The starting design was a 70-residue minibinder with two helices, modelled against a VOC domain-containing protein. Its first helix lay across the target's strands and made most of the contacts, while the second reached a largely acidic patch alongside. The structures and binding effects described here all came from computation, and none was measured.

Target sequence: MADYFTHFSCLLDVGTPENAARALDLYNRLSEAGASEEPPSEGFLLSIQPEHGGTQLWMHDDVTGDPERLIQFVKRCATEFGLSGRWGFQYANTCSKPRLDGFGGGAHVLDLATGETVDWIYTDGWLDQTLSDEGGPL

Starting design: SKSKYRKITLQTLKQMFGNMMFQIKKLIRKVEKAKGKKKEKAKKKAMKRMMEMINNFLEPVLQYLKDQLQ

Predicted complex (target, then binder):
Amino acid sequence: MADYFTHFSCLLDVGTPENAARALDLYNRLSEAGASEEPPSEGFLLSIQPEHGGTQLWMHDDVTGDPERLIQFVKRCATEFGLSGRWGFQYANTCSKPRLDGFGGGAHVLDLATGETVDWIYTDGWLDQTLSDEGGPL
Amino acid sequence: SKSKYRKITLQTLKQMFGNMMFQIKKLIRKVEKAKGKKKEKAKKKAMKRMMEMINNFLEPVLQYLKDQLQ
Repeated sequence: MADYFTHFSCLLDVGTPENAARALDLYNRLSEAGASEEPPSEGFLLSIQPEHGGTQLWMHDDVTGDPERLIQFVKRCATEFGLSGRWGFQYANTCSKPRLDGFGGGAHVLDLATGETVDWIYTDGWLDQTLSDEGGPL
Repeated sequence: SKSKYRKITLQTLKQMFGNMMFQIKKLIRKVEKAKGKKKEKAKKKAMKRMMEMINNFLEPVLQYLKDQLQ
């Protein structure tokens, strides 16, 4: 029986230690309904990195993660704290067995000021298009 | 084209759907592993999350259809 996993590890700079504390507060409130669940229901774990003045959030999976929930959280922080610039991350999809549908991954970039997606990629889609495409520009 | 927003094409929808299905497989496996009283709670949680993912996927589908019918 195969198990499937999504892995990521990334940082978000929220500008100030006060914003970092508020972000952790938000995360804990969002996790309340799933507090008895393991791993947490938010689809990632969050901690404040002590380096660089305590303004960076480390966000990573525990066993597996949920990229959509991570993106939604980053958008919420950007709105709450007035963040700007671009943020992005990458993730890997894996399987406990060598299955044809057990590998993949992607990357996603946001404009923090607008909350809009700048661009993204899914590796299986890129592979499929590249193998079959003769003249379709990307 | 690095600075351009990607258009919603059929290939784009296929990629988004494939990624969503990977996440759904994970939820199904979690339900299969749950035991006893926790199994019903796991089913409800997984169904709620799957419905959320499916609903979120509707937006790009509708955008694609809108673009094709113009």

On the first helix, binder T12, Q15 and M16 gathered around target W120, and N19 hydrogen-bonded to target Y91. Further along, binder F22 rested against target Y4, F5, N93 and G102, while K25 and R29 formed salt bridges with target D101 and D3. On the second helix, binder K45 paired with target E37, and R49 with target D66 and E68. Each step was made on the best design so far, called the baseline, and compared with it.

## Step 1: positions 22 and 29

The variant with F to I at position 22 and R to K at position 29, modelled with the target, was seemingly a weaker binder. It had no reliable placement, so its contacts could not be read. Branched isoleucine may have covered less of the surface around target Y4 and N93 than the flat ring of F22, and lysine may have paired differently with target D3. The two effects could not be separated, and the starting design remained the baseline.

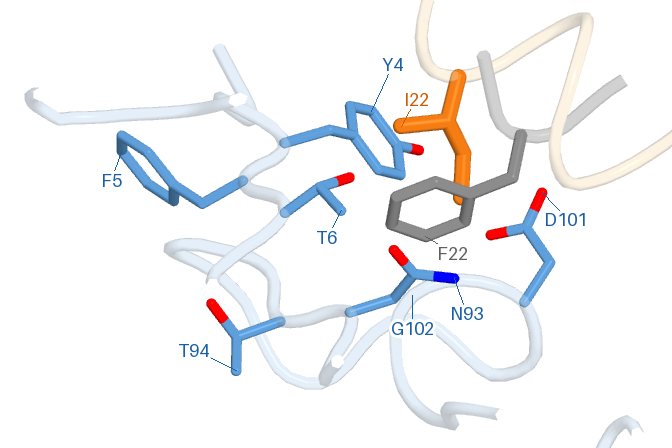
F to I at position 22 near target Y4, F5, N93 and G102, with the old side chain gray, the new one orange and target residues blue. Only one of the repeated predictions is pictured each time, with dashes for its possible hydrogen bonds; the description keeps to bonds found in a majority of the models.

## Step 2: positions 25 and 29

This step tried K to L at position 25 and R to A at position 29; binding held steady, per the model. Both salt bridges, to target D101 and D3, disappeared. Binder L25 still leaned on target Y4 and D101, and A29 also touched Y4. Those charge pairs thus seemed dispensable, or else offset by new packing, which cast suspicion on position 22 in step 1. Neither mutation was kept.

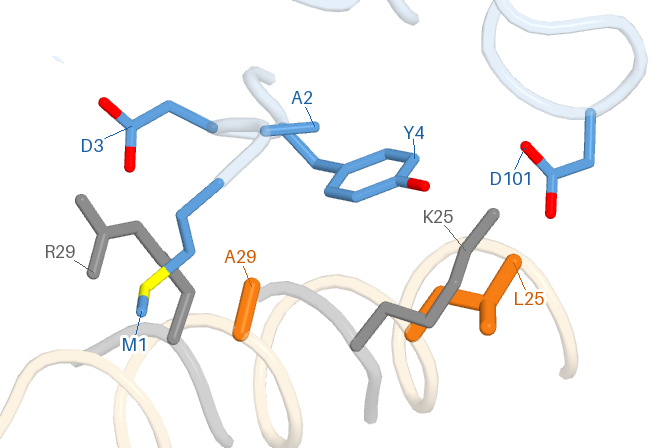
K to L at position 25 and R to A at position 29, with target D3, Y4 and D101.

## Step 3: positions 26, 29 and 56

Together, K to E at position 26, R to Q at position 29 and N to D at position 56 were a loss for predicted binding. The model found no dependable arrangement for the complex. In the baseline, binder K26 had hydrogen-bonded to target T6, T64 and the G65 backbone, and N56 to target E68. Removing two positive charges and adding two negative ones plausibly suited this acidic surface poorly. All three mutations were dropped.

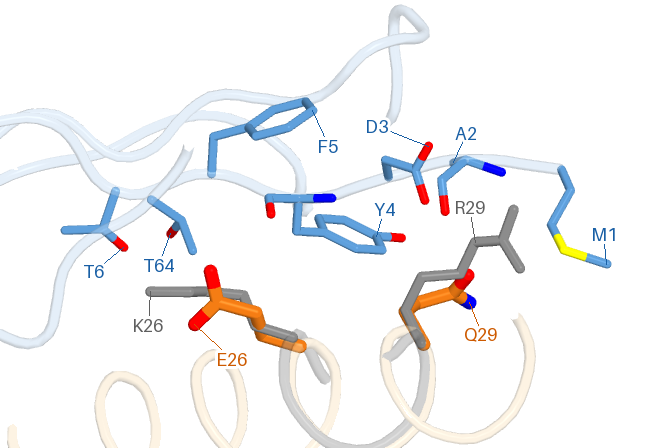
K to E at position 26 and R to Q at position 29, overlaid on the baseline's pose beside target D3, Y4, T6 and T64.

## Step 4: positions 17, 19 and 24

With F to Y at position 17, N to H at position 19 and I to M at position 24 installed, the binder was predicted to be about equivalent. Positions 17 and 24 had no consistent target contact before or after. Binder H19 kept the asparagine's hydrogen bond to target Y91 and its contact with Y122, while adding a hydrogen bond to E68 and reaching P67 and W120. That richer network brought no net gain in this combination, and the baseline stood.

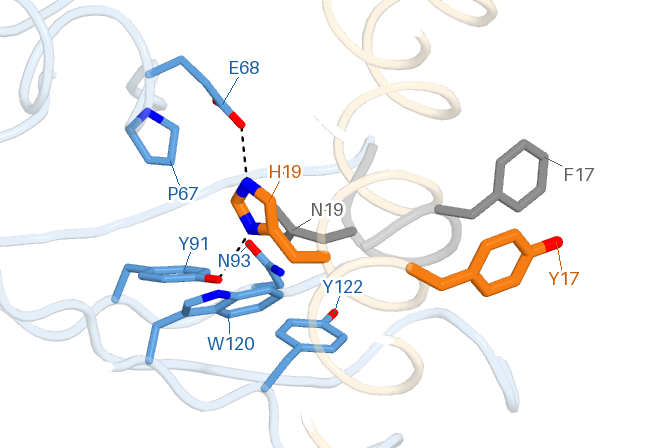
N to H at position 19 and F to Y at position 17, with target P67, E68, Y91, W120 and Y122.

## Step 5: positions 14, 22 and 25

The variant carrying K to R at position 14, F to Y at position 22 and K to E at position 25 appeared to bind more weakly in the model. It did not settle into a trustworthy pose. Binder K14 had made no lasting contact, making the other two mutations likelier causes. Glutamate at 25 would face its own charge on target D101, and tyrosine at 22 would need room and a partner for its hydroxyl. The variant was set aside.

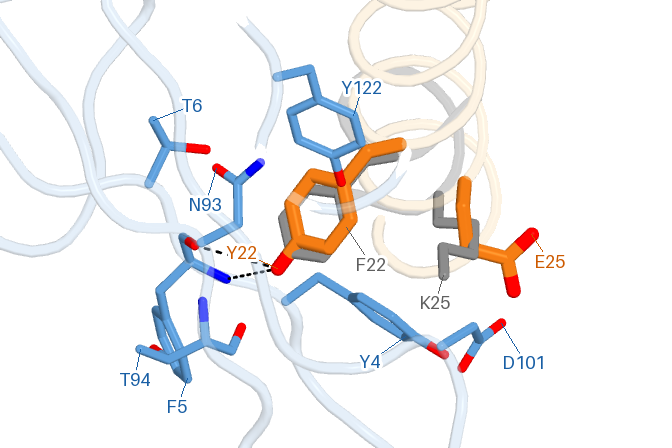
F to Y at position 22 and K to E at position 25, with target Y4, F5, N93 and D101.

## Step 6: position 32

Trying E to I at position 32 left modelled binding about level. Binder E32 had only grazed target M1, and isoleucine made no persistent contact. The position seemed too peripheral to matter much, and the mutation was not kept.

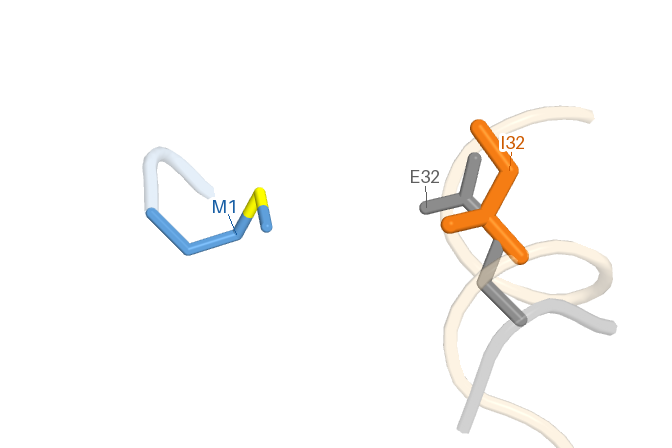
E to I at position 32, near target M1.

## Step 7: position 45

The mutation K to I at position 45 was a non-event for predicted binding. Binder K45 had touched target S41 and formed a salt bridge with E37, whereas isoleucine lay against E37 and E38. Exposed salt bridges often contribute little because water competes for both charges, which may explain the even trade. The lysine stayed.

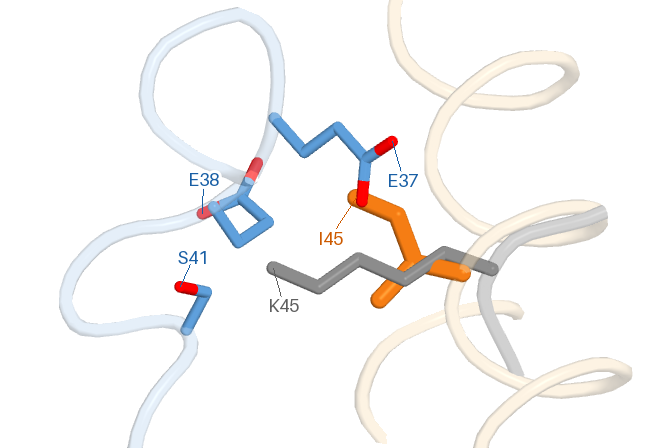
K to I at position 45, with target E37, E38 and S41.

## Step 8: positions 15 and 56

With Q to R at position 15 and N to V at position 56 in place, the binder was expected to be inferior. Its position on the target was too uncertain to interpret. Binder Q15 had sat against target W120, Y122 and G125, where arginine may have been too long. Valine at 56 could not hydrogen-bond to target E68 and is also a poor helix former. Neither mutation was carried forward.

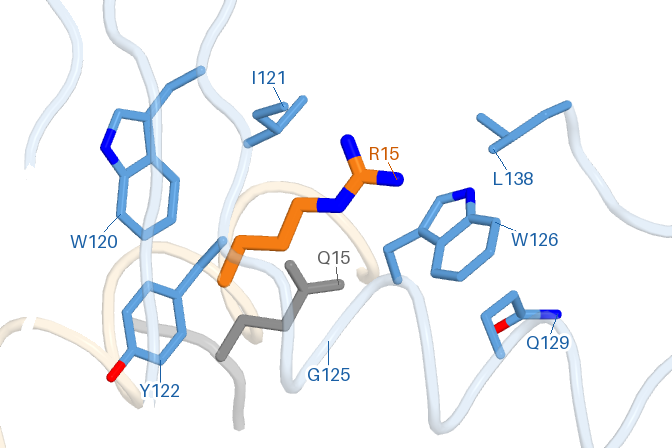
Q to R at position 15, with target W120, Y122 and G125.

## Step 9: positions 15 and 19

The variant with Q to S at position 15 and N to H at position 19, modelled in complex, was seemingly a far stronger binder. Binder S15 lay against target I121 and Y122 and hydrogen-bonded to the Y122 backbone. H19 held the hydrogen bond to target Y91 amid P67, W120 and Y122, and binder T12 traded its W120 contact for a hydrogen bond to target D119.

A small residue at 15 may have let the helix settle closer to the target strand. Since H19 had brought no net gain in step 4, the serine or the pairing probably mattered, although serine was never tested alone. Both mutations entered the baseline.

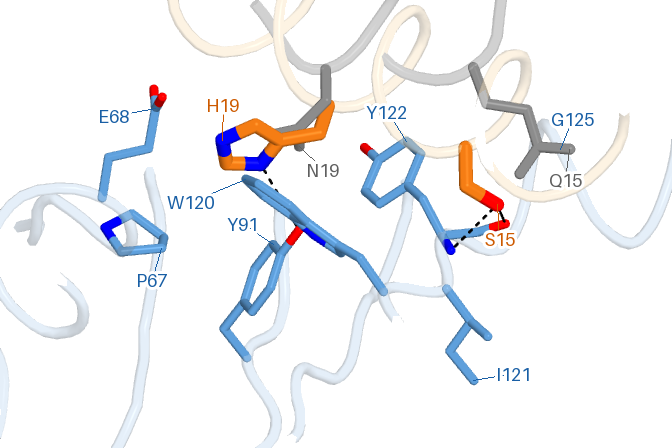
Q to S at position 15 and N to H at position 19, with target P67, Y91, W120, I121 and Y122.

## Step 10: positions 6 and 22

This step tried R to K at position 6 and F to M at position 22; binding dropped, per the model. Binder R6 had rested on target V118 in the new baseline, and lysine lost that contact. M22 still reached target N93 and G102 but no longer Y4, suggesting that a flexible chain could not span the same surface as the ring. Either loss could have contributed, and both mutations were discarded.

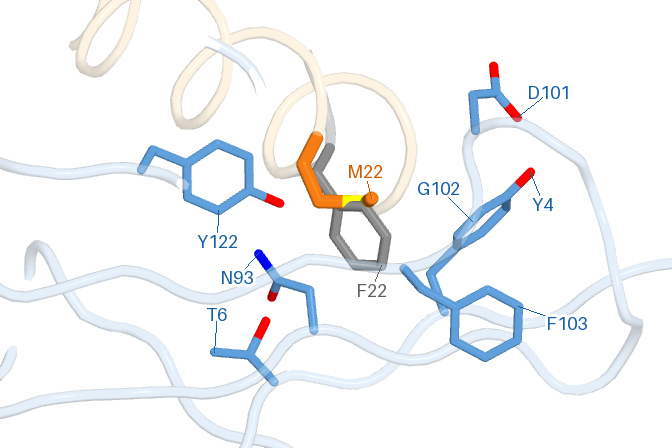
F to M at position 22, with target Y4, N93 and G102.

## Step 11: positions 12, 15 and 33

Combining T to I at position 12, S to T at position 15 and K to M at position 33 was a setback for computed binding. Binder I12 exchanged the hydrogen bond to target D119 for packing against D119 and W120. T15 bonded to the backbone of target W120 instead of Y122, and M33 gave up a salt bridge to target D3. Binder H19 also lost touch with target Y122, so threonine's extra methyl may have nudged the helix. The baseline was unchanged.

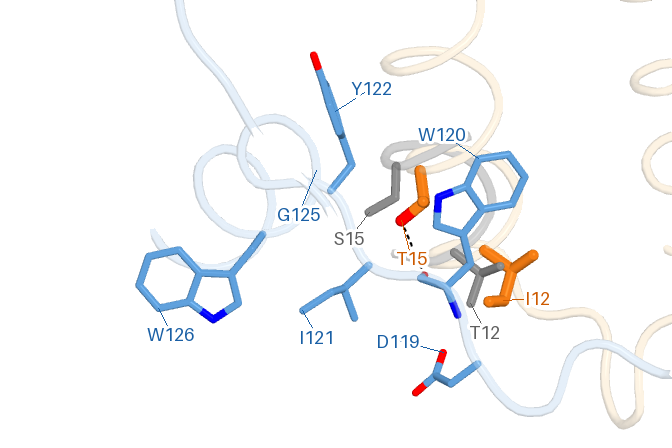
T to I at position 12 and S to T at position 15, with target D119, W120, I121 and Y122.

## Step 12: positions 15 and 22

With S to F at position 15 and F to P at position 22 installed, the binder was predicted to be far inferior. No credible pose emerged. Phenylalanine probably crowded the spot beside target I121 and Y122, while proline removed the ring next to target Y4 and would tend to kink the helix. Either could have been enough, and neither was kept.

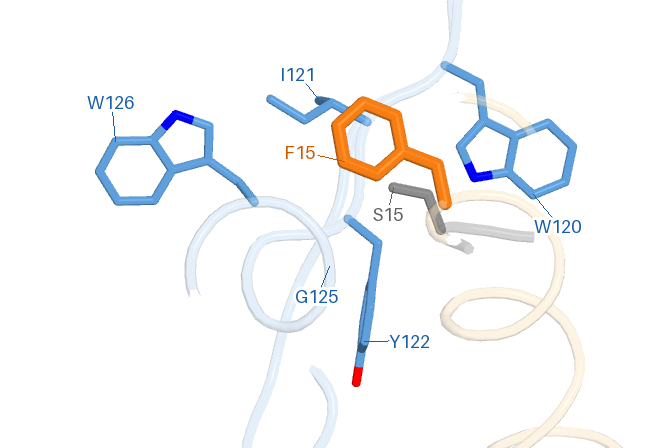
S to F at position 15, with target W120, I121 and Y122.

## Step 13: positions 6 and 53

The variant with R to Q at position 6 and M to F at position 53 was, as modelled, a stronger binder. Binder Q6 kept the contact with target V118 and hydrogen-bonded to D111 and E116, with a further backbone-to-backbone bond to T117. Where binder M53 had only brushed target E68, F53 lay against both E68 and W120, plausibly burying more of the tryptophan from the second helix. The credit could not be divided, and both mutations joined the baseline.

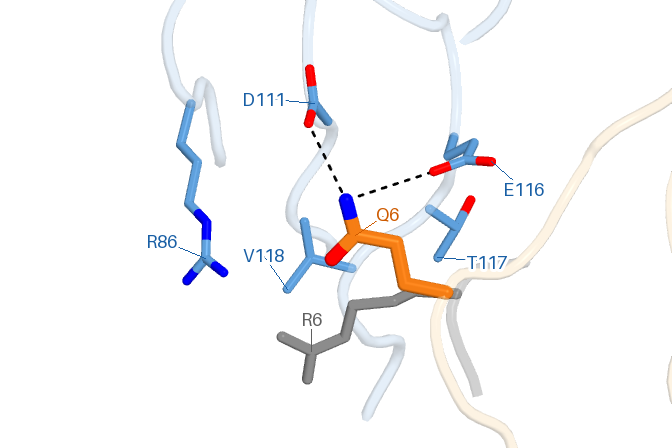
R to Q at position 6, with target D111, E116, T117 and V118.

## Step 14: position 23

On trying Q to M at position 23, modelled binding rose. Binder Q23 had hydrogen-bonded to target T6, whereas methionine only skimmed target E68, and binder H19 lost its contact with target P67. The contacts did not explain the gain, though methionine may have been easier to shield from water. M23 was carried forward.

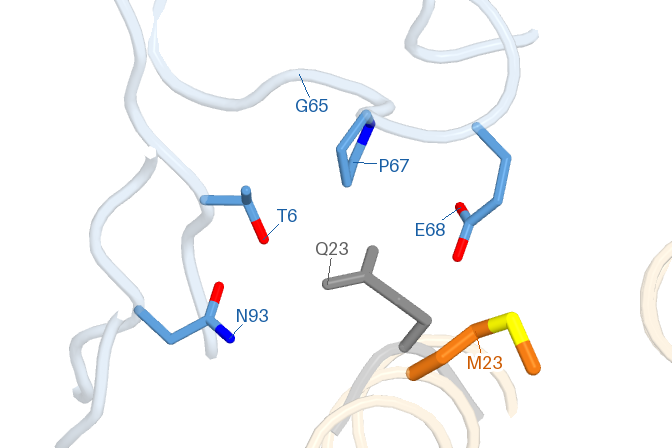
Q to M at position 23, with target T6, P67 and E68.

## Step 15: position 11

The mutation Q to R at position 11 counted as a loss for predicted binding. Arginine lay against target W126 and Q129, as glutamine had, and found no salt bridge. On the second helix, binder F53 lost target W120, F57 lost E68, and E52 lost its salt bridge to R69. In this setting the longer side chain may have shifted the binder without gaining anything in return. The baseline kept Q11.

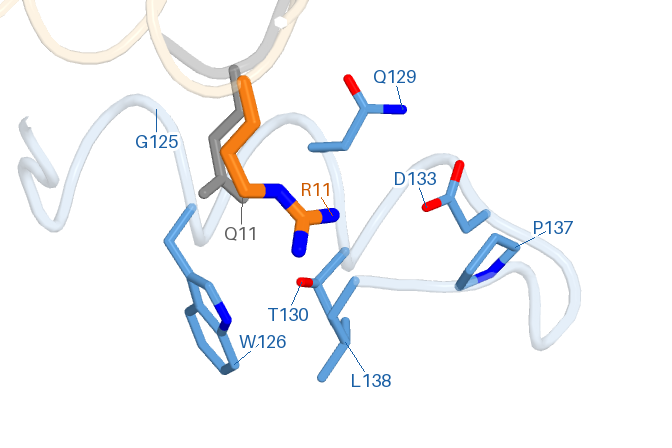
Q to R at position 11, with target G125, W126 and Q129.

## Step 16: position 12

With T to I at position 12 alone, the binder was expected to be about equivalent. Isoleucine touched target D119 but could not hydrogen-bond to it. Binder S15 gained a bond to the target W120 backbone and H19 regained target P67, while binder K14 lost a salt bridge to target D128. These changes apparently balanced, suggesting that the other mutations lay behind the loss in step 11. The baseline kept T12.

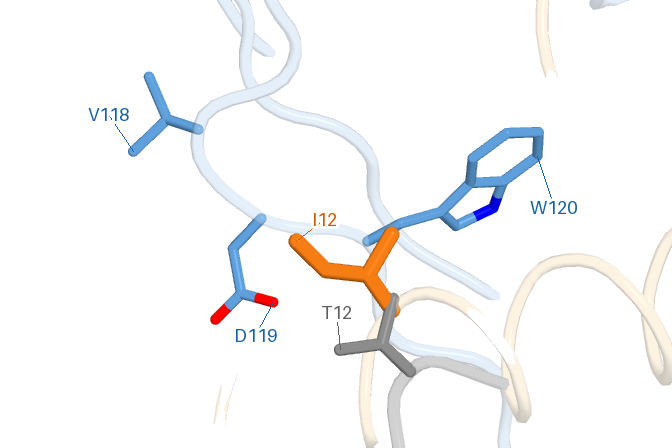
T to I at position 12, with target V118, D119 and W120.

## Step 17: positions 11, 12 and 17

The variant with Q to R at position 11, T to I at position 12 and F to Y at position 17, modelled with the target, was seemingly a stronger binder. This time binder R11 left target W126 and Q129 to lie along I121 and form a salt bridge with D119. I12 rested against target D119 and W120, and Y17 still made no steady contact.

On the same baseline, R11 alone had been unfavorable and I12 alone neutral. Removing threonine's hydrogen bond may have freed target D119 for the arginine, though an indirect effect of Y17 could not be excluded. All three mutations were kept.

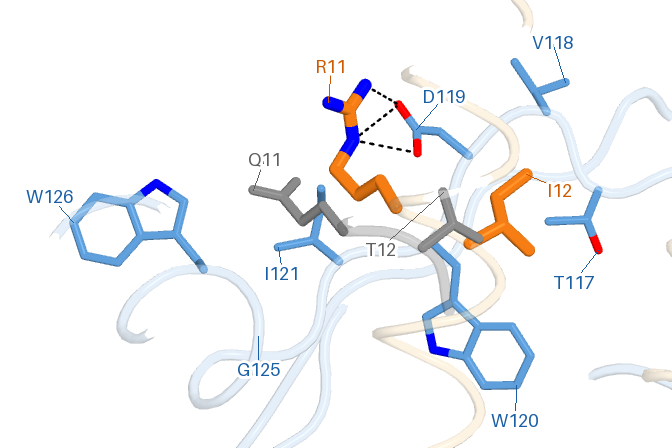
Q to R at position 11 and T to I at position 12, with target D119, W120, I121 and W126.

## The resulting design

The step 17 variant was the best overall, with a confidently modelled interface and far better predicted binding than the start. It carried Q6, R11, I12, S15, Y17, H19, M23 and F53.

Final design: SKSKYQKITLRILKSMYGHMMFMIKKLIRKVEKAKGKKKEKAKKKAMKRMMEFINNFLEPVLQYLKDQLQ

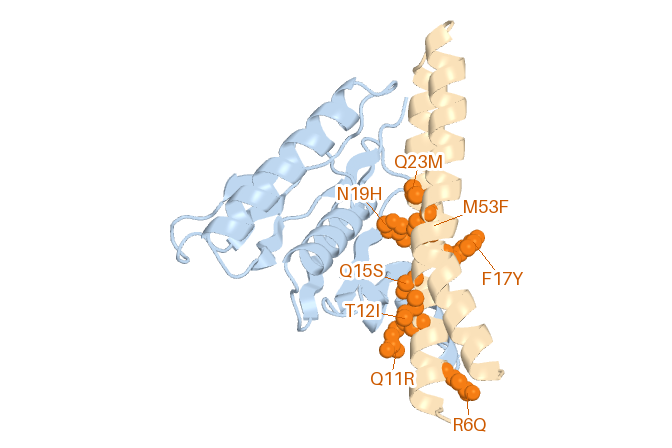
The final complex, with the target pale blue, the binder pale orange and side chains that differ from the start shown as orange spheres.

## What the target wants

The predictions favored an interface centered on the target strand from D119 to Y122. Binder position 15 did best with a small serine that hydrogen-bonded to this strand's backbone, paired with a histidine at 19 that reached target Y91 and E68. Nonpolar binder residues I12, M16, F53 and F57 surrounded target W120. Arginine at 11 was favored only alongside I12 and Y17, where it reached target D119. Methionine was preferred to glutamine at 23, and glutamine at 6 was favored together with F53.

Further along, the models favored keeping binder F22 against target Y4, N93 and G102, and a generally positive face, including K26 and R49, toward the target's acidic residues. The individual salt bridges from positions 25, 29 and 45 looked replaceable, and position 32 mattered little.

The predictions argued against residues larger than serine at 15, replacing the phenylalanine at 22, proline within the first helix, and acidic residues at 25, 26 or 56. Each of those warnings came from variants with several mutations, so none was established for a single position.